# Designing a minibinder against NlpE

The target is the copper resistance protein NlpE from Polaribacter, possibly a single domain of it.

Target sequence: MKSILKILVVVCMFFLSCKSNEAIDVTGIYTGEFPCGDCAGIEQKMTLNADSTFVLERVYKGKGDGNVFKESGKYLVVEGKLVLDIKTSPFKYKIGENFIELLDIDGNIIKSDLNYKLIKQN

Starting binder: GQEEEDEEFDDEEARRLFGIFMRLLRGLPPEEREMYLMLYKAAKTRRKRRRLVEYIYRQYFAQ

Every complex here is a model, and every outcome is computed rather than measured.

## The third helix and its neighbor

We begin with three binder substitutions: Y to R at position 36, K to I at 41 and L to D at 52. Predicted binding is greatly reduced, and the complex cannot be modelled reliably. Y36 hydrogen-bonds to the backbone of target K87 and touches T88, K41 meets target G37, and L52 rests on target F91. A charge beside that aromatic ring is a plausible liability.

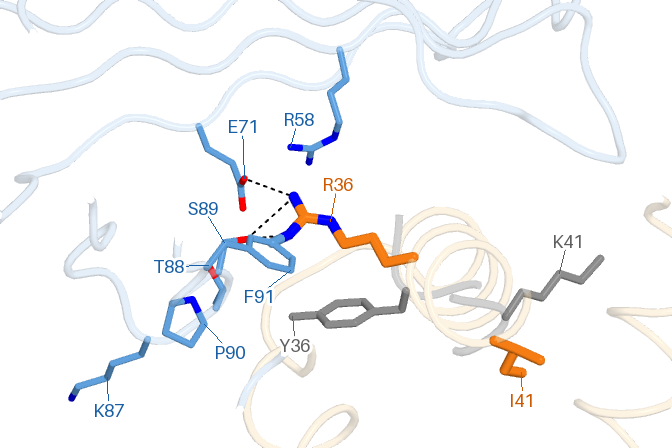
Y to R at 36 and K to I at 41 near target K87, T88 and F91, with old side chains gray, new ones orange and target residues blue. In every panel, a dashed line is a polar contact in that particular model; the text goes by what most predictions agree on, which may be fewer bonds.

Next come L to V at position 37 and Y to E at 55. The modelled interface deteriorates sharply. The shorter valine loses target G37. The glutamate touches target I105 but gives up the tyrosine's contacts with K87 and P90, including a backbone hydrogen bond.

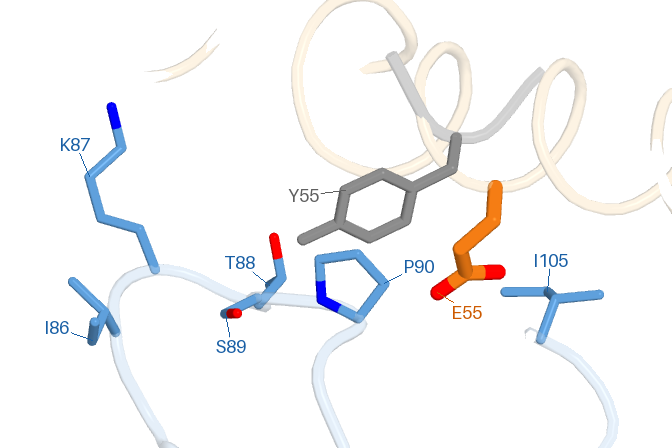
Y to E at 55, with target K87, P90 and I105.

Now we change E to G at position 31, E to Q at 32 and Q to R at 59. The calculation favors this design, which becomes the parent sequence. G31 hydrogen-bonds through its backbone to target R58 as well as Y60. Q32 only grazes the target, but removes a negative charge beside target E71. R59 trades contact with target K87 for a salt bridge to D85. Better charge matching may explain the gain, though no substitution is tested alone.

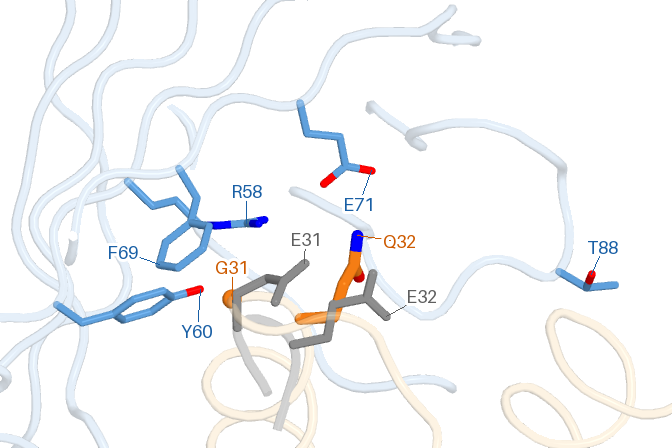
E to G at 31 and E to Q at 32, with target R58, Y60 and E71.

Take E to P at position 12, A to S at 14 and Q to N at 32. The result is a predicted loss. N32 gains hydrogen bonds to target T88 and S89, yet binder L39, K44 and R47 lose contacts. Positions 12 and 14 make no lasting target contact, but proline could disturb their helix. New hydrogen bonds do not guarantee a better design.

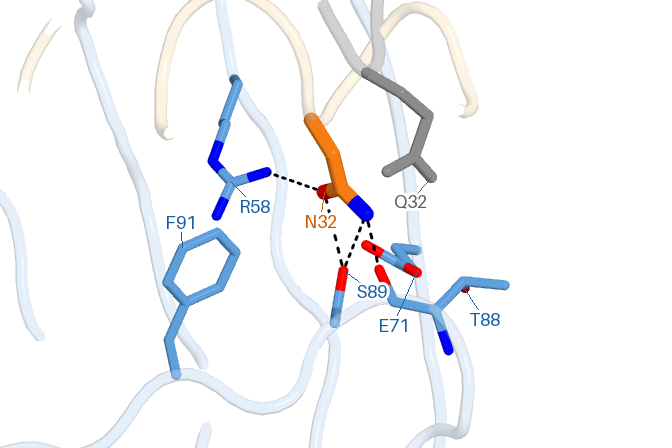
Q to N at 32, with target E71, T88 and S89.

## Charged contacts and the fourth helix

With P to L at position 30, E to K at 34 and K to Y at 48, predicted binding falls steeply, and the binder's placement becomes uncertain. In the parent sequence, P30 touches target F69, while E34 and K48 form salt bridges with target K63 and D104. Neither replacement can keep its bridge, which probably matters.

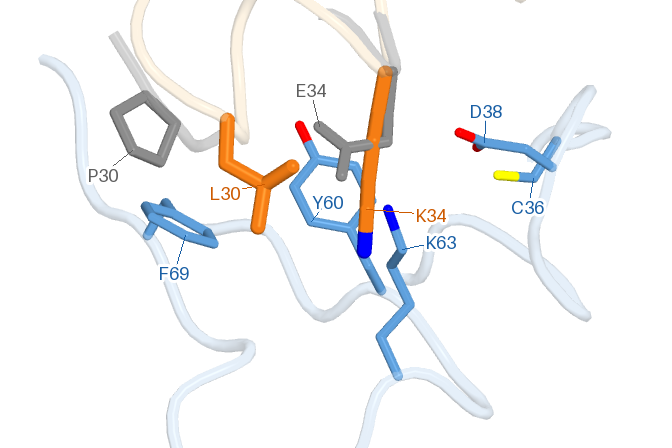
E to K at 34 and P to L at 30, laid onto the parent pose, with target D38, K63 and F69.

The next design carries K to H at position 48 and Y to T at 55. It is strongly disfavored by the calculation, with no dependable pose. Histidine, shorter and mostly neutral, is a poor stand-in for lysine beside target D104. Threonine offers much less surface than the tyrosine lying along target T88, S89 and P90.

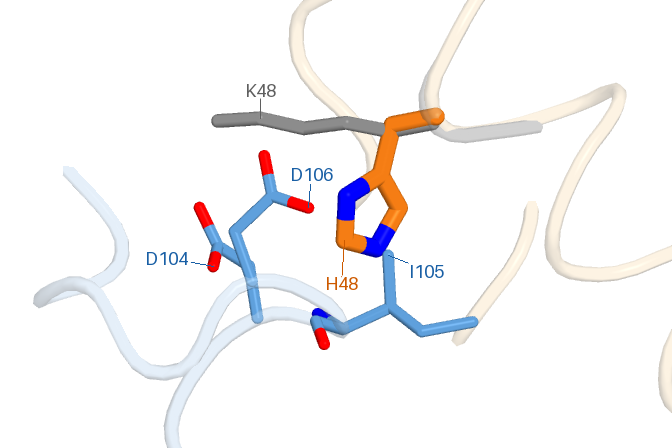
K to H at 48, laid onto the parent pose, with target D104, I105 and D106.

We return to L to V at position 37, now with Y to L at 55. Again the predicted loss is large. V37 lets go of target G37 and D38, and L55 touches target I105 instead of the loop around P90. A hydrophobic residue at 55 does not rescue the design, although the recurring valine could be responsible.

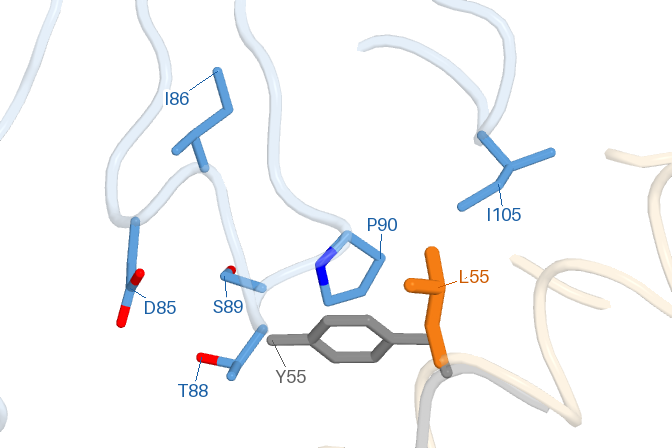
Y to L at 55, with target S89, P90 and I105.

## Along the hydrophobic face

Consider K to I at position 41 and A to I at 42. The modelled interface improves, and both substitutions pass into the new parent sequence. Binder I41 only brushes target G37, which the lysine lay against. Binder I42 keeps alanine's partners, target I110 and Y116, and may fill the space between them better. Binder M38 also gains target F34, while L39 loses target L102. We cannot divide the credit between the isoleucines.

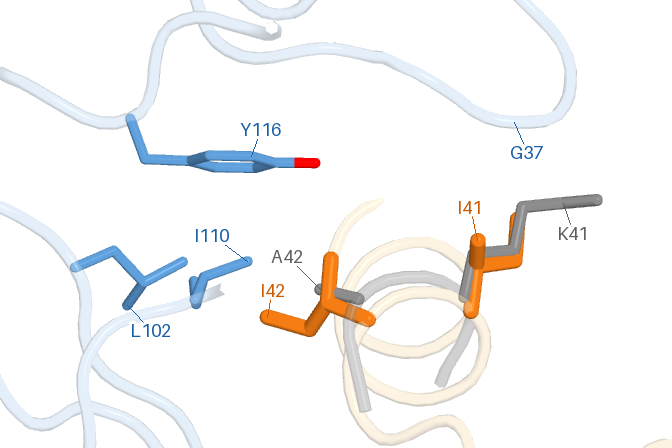
A to I at 42 and K to I at 41, with target G37, I110 and Y116.

Changing L to K at position 37 and M to F at 38 greatly reduces predicted binding, leaving no trustworthy arrangement. L37 lies against target G37 and D38, and M38 nestles among target F34, I42, L102 and Y116. A rigid ring may not fit where flexible methionine does.

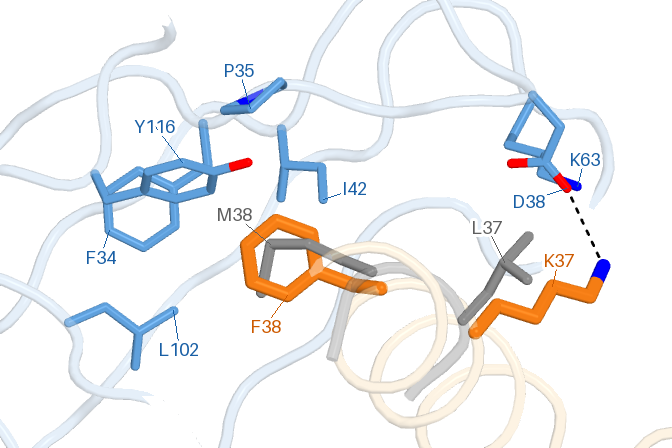
M to F at 38 and L to K at 37, with target F34, D38, I42, L102 and Y116.

What about E to D at position 34 and I to E at 42? The calculation heavily disfavors the pair and cannot settle on a complex. Aspartate keeps the charge but may fall short of target K63. Glutamate at 42 would bring charge against the hydrophobic surface of target I110 and Y116.

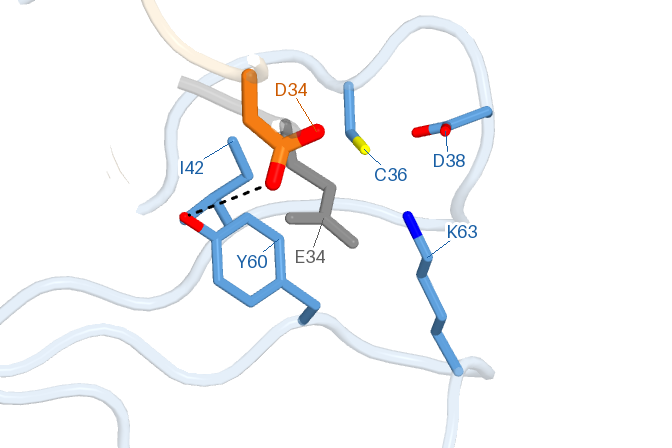
E to D at 34, with target D38, Y60 and K63.

Here we have M to W at position 35 and R to F at 51. A large predicted loss follows, with the binding mode unresolved. Tryptophan may crowd the space M35 occupies among target I42, R58 and F91. Phenylalanine cannot replace arginine's salt bridge to target D106.

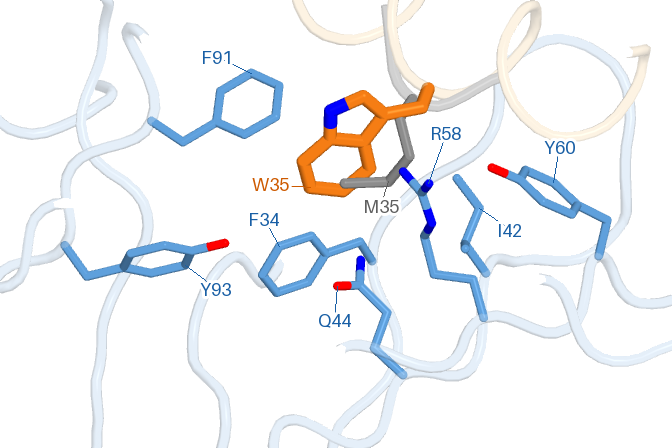
M to W at 35, with target I42, R58 and F91.

## The surrounding loops

Another design pairs L to F at position 37 with R to G at 59. Its modelled interface deteriorates markedly. Despite its size, F37 holds no lasting contact with the target, and G59 forfeits the salt bridge to target D85. Binder M38 also loses target I42 and L102, suggesting a disturbance in the hydrophobic center.

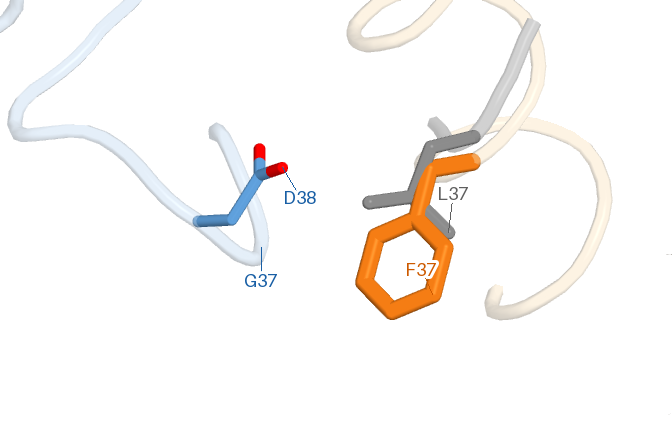
L to F at 37, with target G37 and D38.

For L to D at position 37 and Y to N at 55, predicted binding is much reduced, and no credible pose emerges. Aspartate would put like charge beside target D38, and asparagine lacks the ring that covers target S89 and P90.

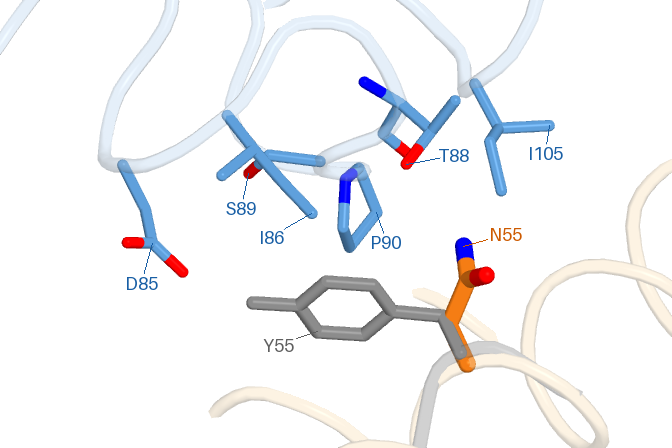
Y to N at 55, laid onto the parent pose, with target S89, P90 and I105.

We then combine E to Y at position 34, M to E at 35 and Y to E at 55. This brings a severe predicted loss and an undetermined placement. Tyrosine cannot form the salt bridge to target K63, and the glutamates replace side chains resting on target F91 and P90. Any of these could be costly.

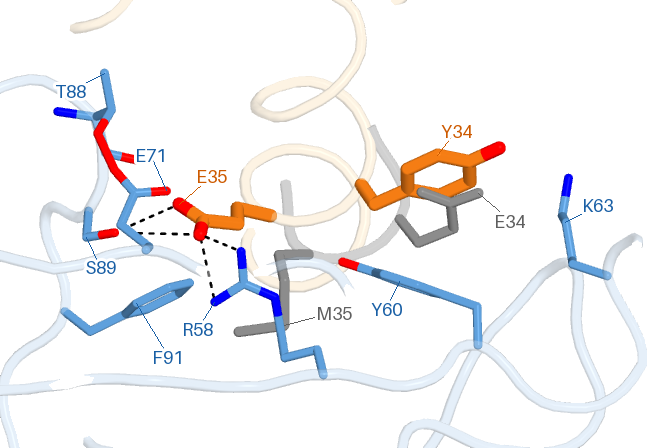
M to E at 35 and E to Y at 34, with target R58, K63 and F91.

Now take Q to D at position 32 and I to A at 42. The design is strongly disfavored, and its docking is unreliable. Aspartate restores negative charge near target E71, while alanine offers less surface to target I110 and Y116. Since earlier parent sequences dock with A42, the aspartate or the combination is suspect.

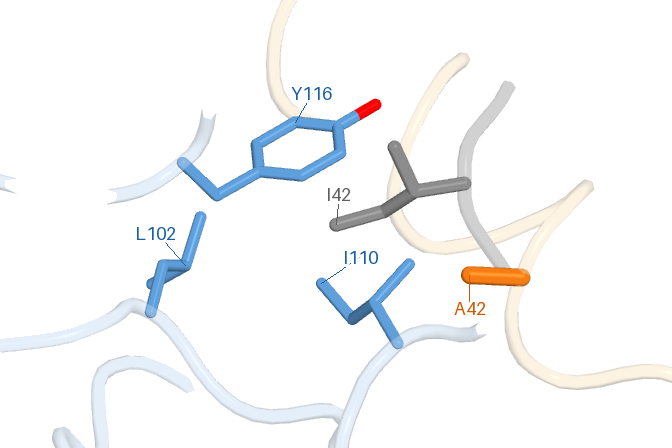
I to A at 42, with target L102, I110 and Y116.

With K to E at position 44 and R to K at 51, predicted binding drops sharply, and the model cannot place the binder with confidence. K44 hydrogen-bonds to the backbone of target K111, and R51 touches target I105 and pairs with D106. Lysine preserves the charge at 51, so the reversal at 44 or arginine's particular shape may matter.

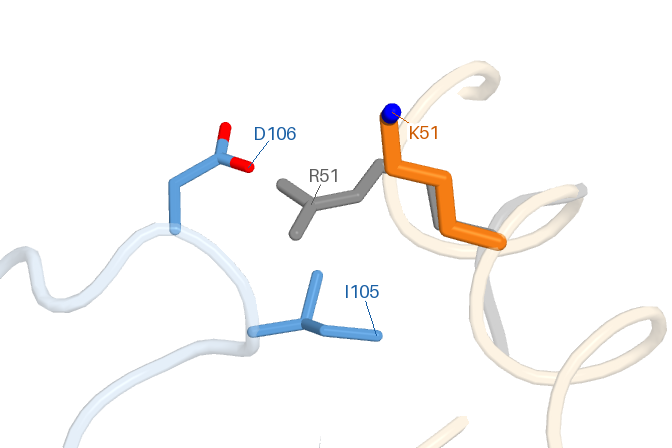
R to K at 51, laid onto the parent pose, with target I105 and D106.

## What this target wants

The best design carries G31, Q32, I41, I42 and R59. Its modelled interface is confidently placed and greatly improved over the start.

Final binder: GQEEEDEEFDDEEARRLFGIFMRLLRGLPPGQREMYLMLYIIAKTRRKRRRLVEYIYRRYFAQ

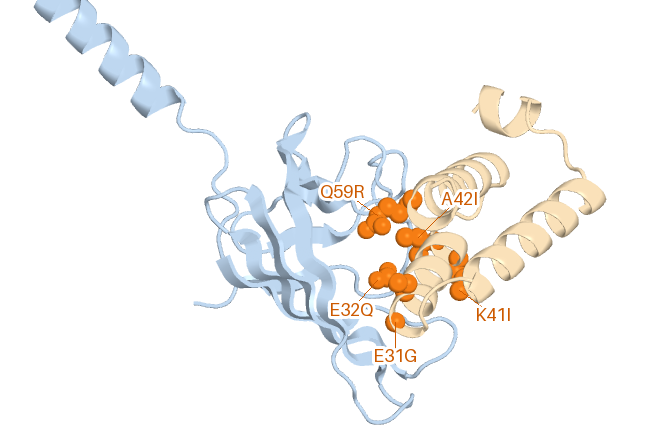
The whole final complex, with the target pale blue, the binder pale orange and side chains that differ from the start as orange spheres.

Because substitutions always come in groups, individual preferences remain inferences. The predictions favor a hydrophobic face on the binder's third helix: flexible methionines at 35 and 38, Y36 and L39 against target F91, leucine at 37 over target G37, and isoleucine at 42 against target I110 and Y116. On the fourth helix, L52 and Y55 cover target P90.

Around that face, the calculation favors matched charges: binder E34 with target K63, K48 with D104, R51 with D106 and R59 with D85. Binder G31 and K44 add hydrogen bonds, and position 32 appears best left neutral near target E71.

The predictions argue against putting charge into the hydrophobic face, swapping its methionines for bulky rings, replacing L37 or Y55, and shortening or removing the side chains that form salt bridges.